The target is a plasmid pRiA4b ORF-3 family protein from Bradyrhizobium: MSLNTTAVRVKVILKEVKPEVMRRLVVPVTLRLDRLHLTLQAAFGWTNSHLFEFLAGEGRWGIPDSDGDFGPQPIDARKARLSDVVRETGAKTIHYLYDFGDSWDHVIKLEKWFENTTD

The starting antibody Fv: VH: EVQLVESGGGLVQPGRSLRLSCTASGFTFSDYWMSWVRQAPGKGLEWVAEIRSKADNYHTEYAESVKGRFTISRDDSKSIVYLQMNSLRTEDTALYYCTRPKEFGVEIDGLSIYYMDVWGKGTTVTVSS VL: DIQMTQSPSSVSASVGDRVTITCRASQSILGSLNWYQQKPGKAPKLLIYAVLFLESGVPSRFSGSGSGTDFTLTISSLQPEDFASYFCQQYTRNTWTFGGGTKVEME

This is the structural model for those sequences.
Amino acid sequence: MSLNTTAVRVKVILKEVKPEVMRRLVVPVTLRLDRLHLTLQAAFGWTNSHLFEFLAGEGRWGIPDSDGDFGPQPIDARKARLSDVVRETGAKTIHYLYDFGDSWDHVIKLEKWFENTTD
Amino acid sequence: EVQLVESGGGLVQPGRSLRLSCTASGFTFSDYWMSWVRQAPGKGLEWVAEIRSKADNYHTEYAESVKGRFTISRDDSKSIVYLQMNSLRTEDTALYYCTRPKEFGVEIDGLSIYYMDVWGKGTTVTVSS
Amino acid sequence: DIQMTQSPSSVSASVGDRVTITCRASQSILGSLNWYQQKPGKAPKLLIYAVLFLESGVPSRFSGSGSGTDFTLTISSLQPEDFASYFCQQYTRNTWTFGGGTKVEME
């Protein structure tokens, strides 16, 4: 069974670490951003113990604070797909921030798109 | 409702043969790989055999413990996967589960990830003299 | 072949306890690690796939972590329905391998 009617290969680079740490993923373009977060956690062996955000163009995606009354909120990553980010922003690079205290920035470069030609 | 129903288990003497069947329903059977996993009484789980879909040319794989003795096959028109078990030994005594592998849809550094999301209730095979 | 070593083989615990089960692969399997629960007399049930992902309907008290060769399943606060056997499983190189299992039983 093919689970990928449309997918993208991404190069994920952990910035500011020498030597450079990189993973290459192939993910469905319909993957929700909260699941992309978990995919990145699994790929890099992290513990999913900190907040995260995705940044592209003017957009910011993460988990909104349920308490309210705290500053601007990100777009809910649980309700957004990778295809939504690309469609809304036209971005070819997405920043993934994890552990805001240490400001780890990961650059996600969109390399190649895959399509189903027919069904 | 996705279902897998195994049949064909029974009591047989060592050296004899038995054919298990697994009837699938509730999903497009021809799109999926199918697999067999067994569990000896009081023991853990052991993968036995797997057959891929038509898109993968019905490729098969076997655990070393059964290679040459067991053959997995499928009939997509009937939505059935089979396990032909020849030259049975007492250590083949187990509950045999039919399972459905599923692709996560993500590759990490070229590795595709799979897991078994659906299991049948199993059919018991006892090999005893 | 990739060997999966699961520990402990059994654990006695009480409702409310935090339970940790470990699984070690003999070679790197990247993120290709799944966890299954088996209650007595029942078929195995998928809990966690790809290290971290909870199957639909699995309570959030279950979590997974790890990478490469070392993996952990955690039950943050054990419930009566969690007394069962747990198996890790890998899929690489066209073969599936299960760990030996961990039986979680009432103290």
């Amino acid at each position: 069974m093919s689970l990928n009617t449309t997918a993208v290969r991404v190069k994920v680079i952990l910035k500011e670490v020498k030597p450079e740490v990189m993973r290459r993923l192939v993910v469905p373009v319909t993957l929700r951003l909260d699941r992309l977060h978990l995919t990145l956690q699994a790929a890099f062996g992290w513990t999913n113990s900190h907040l995260f955000e995705f940044l592209a163009g003017e957009g910011r995606w993460g988990i909104p604070d349920s308490d309210g009354d705290f500053g601007p909120q990100p777009i809910d990553a649980r309700k957004a797909r990778l295809s939504d980010v690309v469609r809304e922003t036209g971005a070819k690079t997405i920043h993934y921030l994890y552990d805001f205290g240490d400001s780890w920035d990961h650059v996600i470069k969109l390399e190649k798109w895959f399509e189903n030609t027919t069904d | 409702e996705v279902q897998l129903v195994e049949s064909g288990g029974g009591l047989v003497q060592p050296g004899r043969s038995l054919r298990l069947s697994c009837t699938a329903s509730g999903f497009t059977f021809s799109d999926y790989w199918m697999s067999w996993v067994r569990q000896a009484p009081g023991k853990g789980l052991e993968w036995v055999a797997e057959i891929r879909s038509k898109a993968d040319n019905y490729h098969t794989e076997y655990a070393e413990s059964v290679k040459g003795r067991f053959t997995i096959s499928r009939d997509d028109s009937k939505s059935i996967v089979y396990l032909q078990m020849n030259s049975l030994r007492t250590e083949d005594t187990a509950l045999y589960y039919c399972t459905r592998p599923k692709e996560f849809g993500v590759e990490i550094d070229g590795l595709s990830i799979y897991y078994m999301d659906v299991w049948g209730k199993g059919t018991t095979v006892t090999v005893s003299s | 072949d990739i060997q999966m070593t699961q520990s402990p083989s059994s654990v006695s615990a009480s409702v409310g306890d935090r339970v940790t089960i470990t699984c070690r692969a003999s070679q790197s399997i990247l993120g290709s690690l799944n966890w299954y629960q088996q209650k007595p007399g029942k078929a195995p049930k998928l809990l966690i796939y790809a290290v971290l992902f909870l199957e639909s309907g699995v309570p959030s008290r279950f979590s997974g972590s790890g990478s490469g060769t070392d993996f952990t399943l955690t039950i943050s606060s054990l419930q009566p329905e969690d007394f069962a056997s747990y198996f890790c499983q890998q899929y690489t190189r066209n073969t599936w391998t299960f760990g030996g299992g961990t039986k979680v039983e009432m103290e």

The site combines a strand, Met22 to Pro28, with a helical face running from Arg35 to Ala43. Antibody residues are marked HC (heavy chain) or LC (light chain) and numbered sequentially along each chain; unmarked residues are the target's. Every structure and binding effect here is computed, and none is measured. Each design is compared with the parent, the best design so far.

## Design 1

Problem: LC Gly31, in CDR-L1, has no steady target contact. What does LC G31A do?

Solution: Predicted affinity rises, and this becomes the parent. The added methyl group rests against Ala42, probably filling a small gap beside the helix.

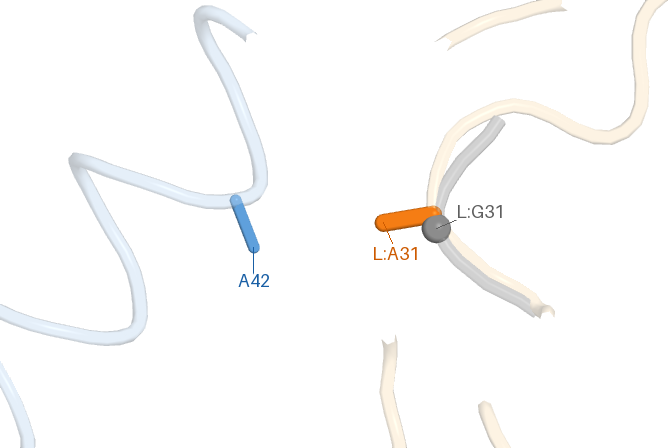
LC G31A beside Ala42, with the old residue gray, the new one orange and the target blue. Dashes in these pictures mark polar contacts in a single prediction; the text goes by what most predictions agree on, which may be fewer bonds.

## Design 2

Problem: HC Gly105, in CDR-H3, only grazes Val26, Val27 and Pro28. How does HC G105P fare?

Solution: The modelled interaction gets stronger, and the mutation is kept. The proline packs against Pro28, while HC Val106 gains contacts with Leu25 and Thr39. The ring may stiffen the loop in a shape that seats its neighbor.

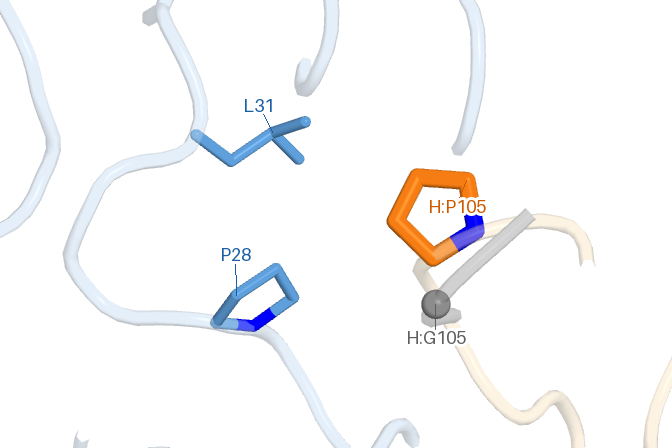
HC G105P with Pro28 and Leu31.

## Design 3

Problem: HC Asp109, in CDR-H3, lies against Arg23, forms a salt bridge with it and hydrogen-bonds to the Arg24 backbone. What follows from HC D109Q?

Solution: Predicted affinity falls, so the parent stays. Glutamine keeps the packing and hydrogen bonds, and HC Ile108 now reaches Thr39, but the neutral amide loses the salt bridge, the likely cost.

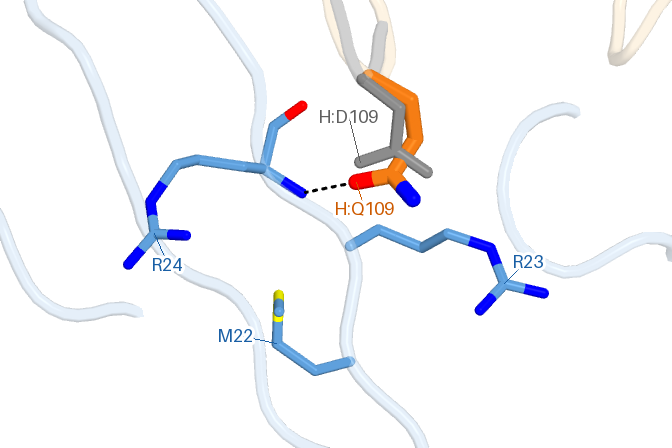
HC D109Q with Met22, Arg23 and Arg24.

## Design 4

Problem: HC Glu107, in CDR-H3, touches Val26 and shares a backbone hydrogen bond with it. LC Leu52, in CDR-L2, contacts Leu38, Gln41 and Ala42. What do HC E107N and LC L52I do together?

Solution: Predicted affinity holds level, and neither is kept. Asparagine preserves both Val26 contacts, isoleucine touches only Leu38, and HC Val106 loses Val27. The thinner packing seems tolerable in this combination.

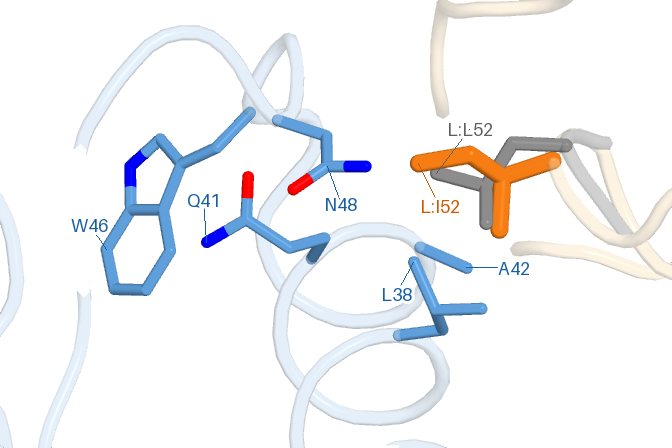
LC L52I near Leu38, Gln41 and Ala42.

## Design 5

Problem: HC Ile108, in CDR-H3, spans strand and helix by touching Leu25 and Ala43. What happens with HC I108E?

Solution: This is a far poorer predicted binder and is dropped. No reliable pose emerges, so its contacts are unknown. Burying a carboxylate between nonpolar side chains would probably strip away its water without offering a compensating partner.

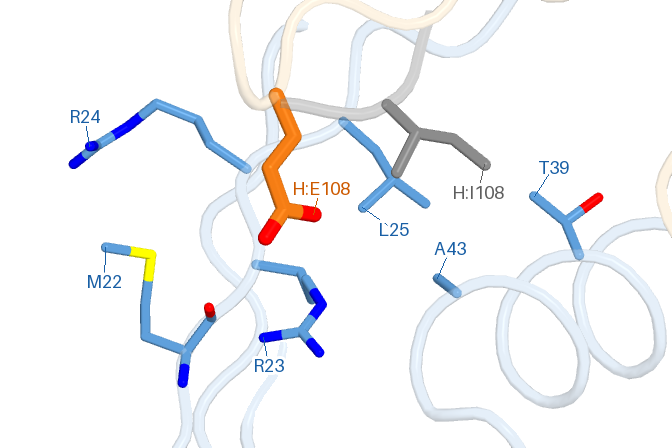
HC I108E laid onto the parent's pose, near Leu25, Thr39 and Ala43.

## Design 6

Problem: HC Pro105 sits against Pro28. How does HC P105M compare?

Solution: The modelled interaction gets much weaker, and proline stays. Methionine still touches Pro28, but HC Val106 loses Leu25, a contact also absent with glycine here. This suggests that proline's backbone constraint matters more than hydrophobic contact alone.

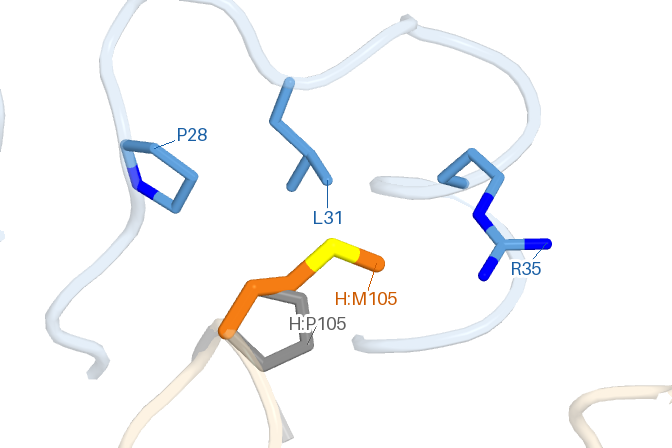
HC P105M with Pro28, Leu31 and Arg35.

## Design 7

Problem: In CDR-H3, HC Phe104 leans on Thr39, and HC Glu107 pairs with Val26. What comes of combining HC F104Y and HC E107R?

Solution: The pair is favored by the calculation and carried forward. Tyrosine hydrogen-bonds to Thr39, while arginine retains the Val26 packing and backbone bond. The new bond, the charge reversal or both could be responsible.

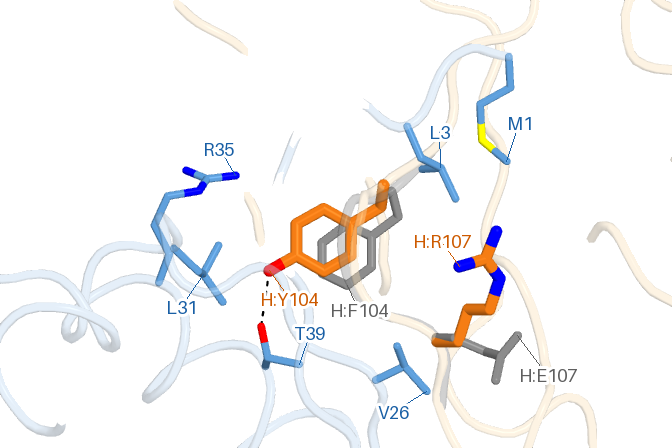
HC F104Y and HC E107R near Val26, Arg35 and Thr39.

## Design 8

Problem: LC Ala50, in CDR-L2, just brushes Ala42. What is the effect of LC A50F?

Solution: It is predicted to be harmless but brings no gain, so the parent stands. The ring contacts Thr39 and Ala42. There appears to be room for it, though the contacts do not explain why it adds nothing.

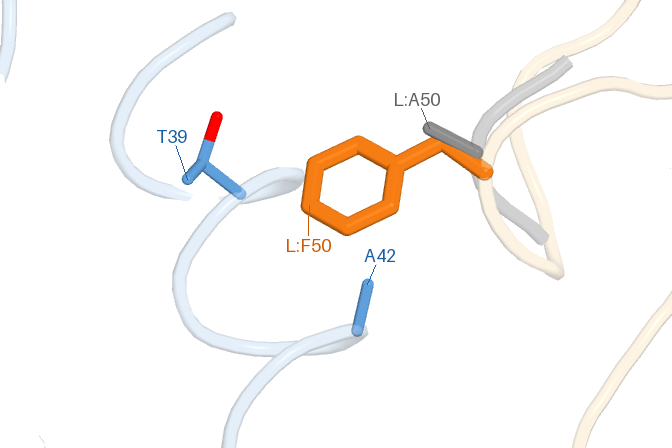
LC A50F with Thr39 and Ala42.

## Design 9

Problem: LC Leu52 covers Leu38, Gln41 and Ala42. Where does LC L52M lead?

Solution: The modelled interaction is about as strong, and leucine stays. Methionine keeps Gln41 and Ala42 and trades Leu38 for Thr47 and Asn48. This position seems to accept several hydrophobic shapes.

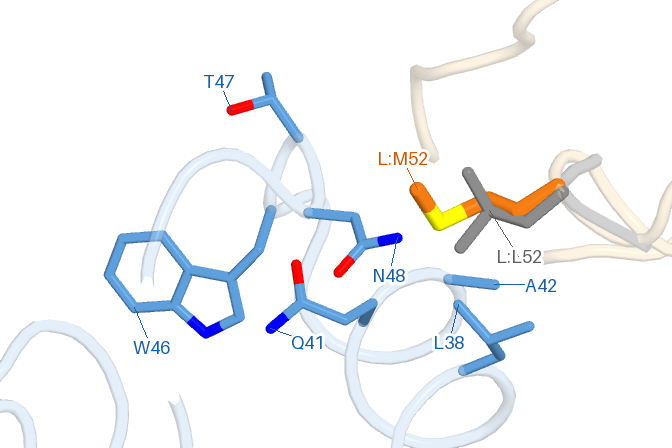
LC L52M near Leu38, Gln41, Ala42, Thr47 and Asn48.

## Design 10

Problem: LC Ala31 touches Ala42. What does LC A31V change?

Solution: Predicted affinity hardly moves, and alanine is retained. Valine also meets Ala42, and HC Ile108 picks up Thr39. One methyl group apparently captures the available benefit.

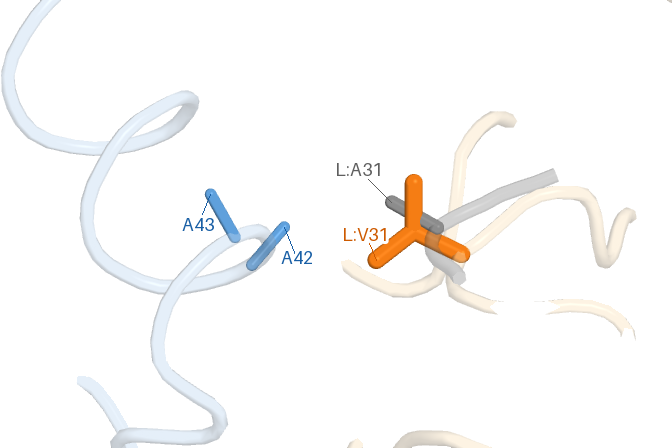
LC A31V with Ala42 and Ala43.

## Design 11

Problem: HC Val106, in CDR-H3, sits among Leu25, Val27 and Thr39. How is HC V106L received?

Solution: Predicted affinity falls sharply, and the mutation is discarded. Leucine keeps Val27 and Thr39 but loses Leu25. It is longer and branches farther from the backbone, a shape that probably fits poorly here.

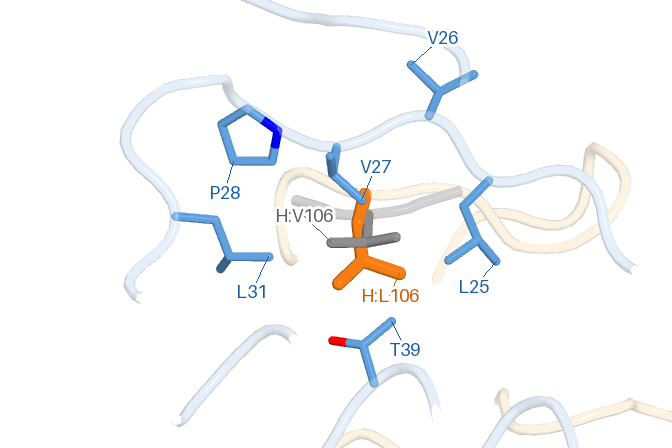
HC V106L near Leu25, Val27 and Thr39.

## Design 12

Problem: HC Trp33, in CDR-H1, makes no lasting target contact, while HC Tyr104 hydrogen-bonds to Thr39. What results from HC W33R with HC Y104F?

Solution: This is a comparable predicted binder, and the parent remains. Arginine likewise finds no steady partner, and phenylalanine only skims Thr39. The tyrosine's hydrogen bond may be dispensable, although the two mutations could offset each other.

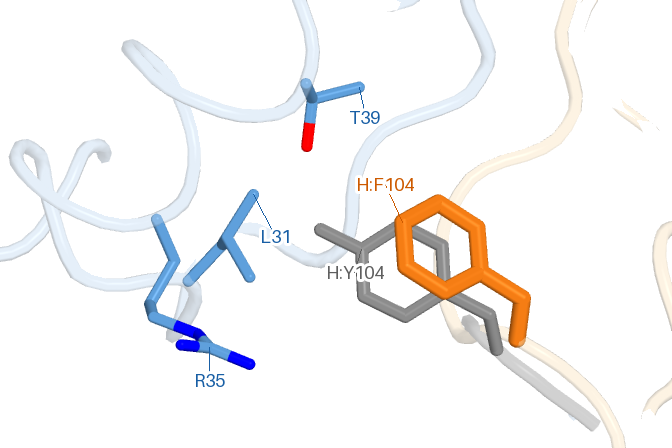
HC Y104F with Leu31, Arg35 and Thr39.

## Design 13

Problem: LC Tyr49, a framework residue, hydrogen-bonds to Arg35. What about LC Y49I?

Solution: The calculation disfavors it, so tyrosine stays. Isoleucine makes no stable target contact, HC Tyr104 loses its Thr39 bond, and HC Val106 loses Leu25. LC Tyr49 may therefore both engage the helix and help position CDR-H3.

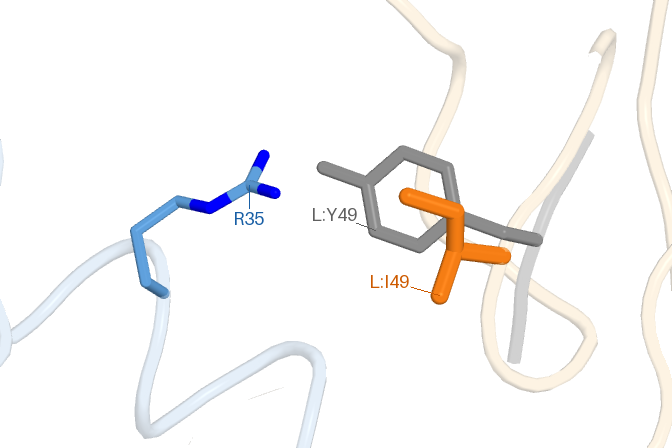
LC Y49I with Arg35.

## Design 14

Problem: HC Glu103, in CDR-H3, has no consistent partner on the target. How does HC E103M turn out?

Solution: Predicted affinity is essentially unchanged, and glutamate stays. Methionine reaches Asp119, the target's last residue. A nonpolar contact with a charged chain end probably offers little.

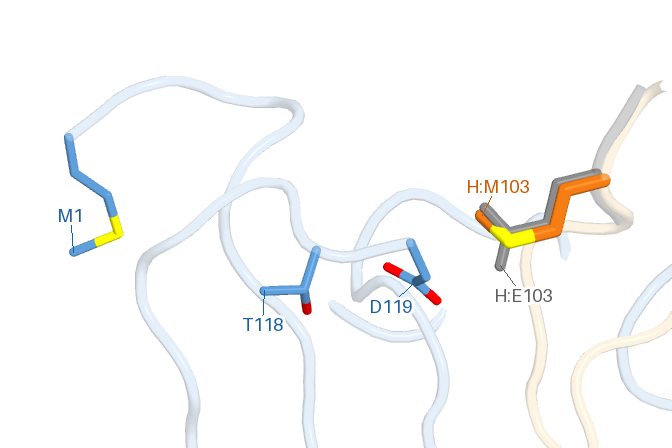
HC E103M with Met1, Thr118 and Asp119.

## Design 15

Problem: HC Val106 contacts Leu25, Val27 and Thr39. What does HC V106A do?

Solution: It is predicted to be harmful and is not kept. Alanine reaches only Val27, and HC Ile108 loses Leu25. The smaller side chain likely underfills a space that valine matches better than either alanine or leucine.

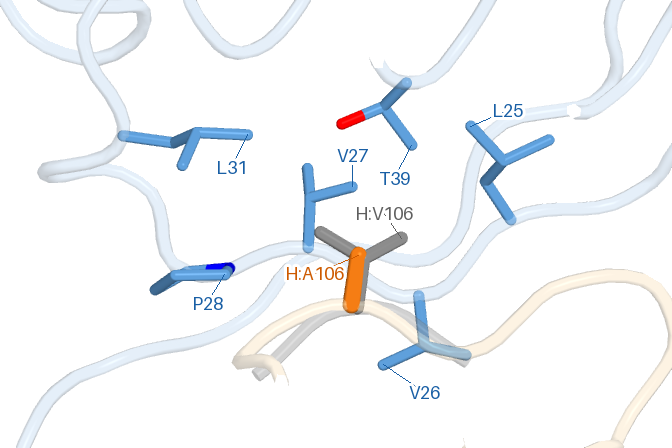
HC V106A near Leu25, Val27 and Thr39.

## What the target wants

The best overall is Design 7, a far better predicted binder than the start, carrying LC G31A, HC F104Y, HC G105P and HC E107R: VH: EVQLVESGGGLVQPGRSLRLSCTASGFTFSDYWMSWVRQAPGKGLEWVAEIRSKADNYHTEYAESVKGRFTISRDDSKSIVYLQMNSLRTEDTALYYCTRPKEYPVRIDGLSIYYMDVWGKGTTVTVSS VL: DIQMTQSPSSVSASVGDRVTITCRASQSILASLNWYQQKPGKAPKLLIYAVLFLESGVPSRFSGSGSGTDFTLTISSLQPEDFASYFCQQYTRNTWTFGGGTKVEME

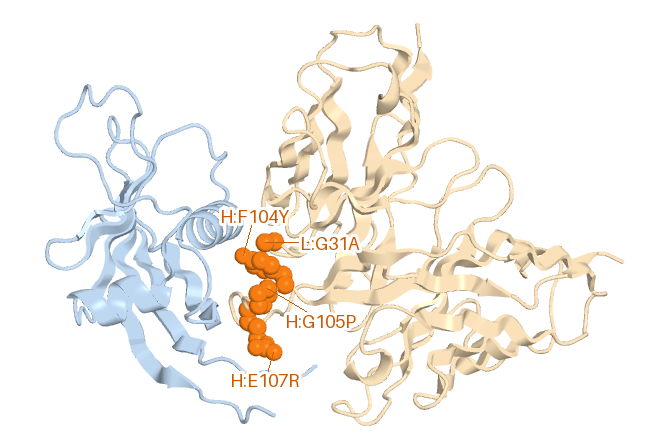
The final complex, with the target pale blue, the antibody pale orange and side chains that differ from the start as orange spheres.

The predictions favor a closely fitted CDR-H3 between strand and helix. In the confidently modelled final interface, rigid HC Pro105 meets Pro28, compact HC Val106 fits among Leu25, Val27 and Thr39, and nonpolar HC Ile108 covers Leu25 and Ala43. HC Arg107 and HC Asp109 bond to the strand's backbone. Aspartate is preferred to glutamine at HC 109, although its Arg23 salt bridge is absent from the final model. HC Tyr104 and HC Arg107 are favored as a pair, with their separate shares unresolved.

Along the helix, the calculation favors LC Tyr49 bonding to Arg35 and a small nonpolar side chain at LC 31 against Ala42. LC 52 accepts several hydrophobic residues, and LC Phe53, never varied, covers Arg35, Leu38 and Thr39. Extra contacts from LC 50 or HC 103 bring no predicted gain. Above all, the predictions argue against glutamate at HC 108, a flexible replacement for HC Pro105, and resizing HC Val106 in either direction.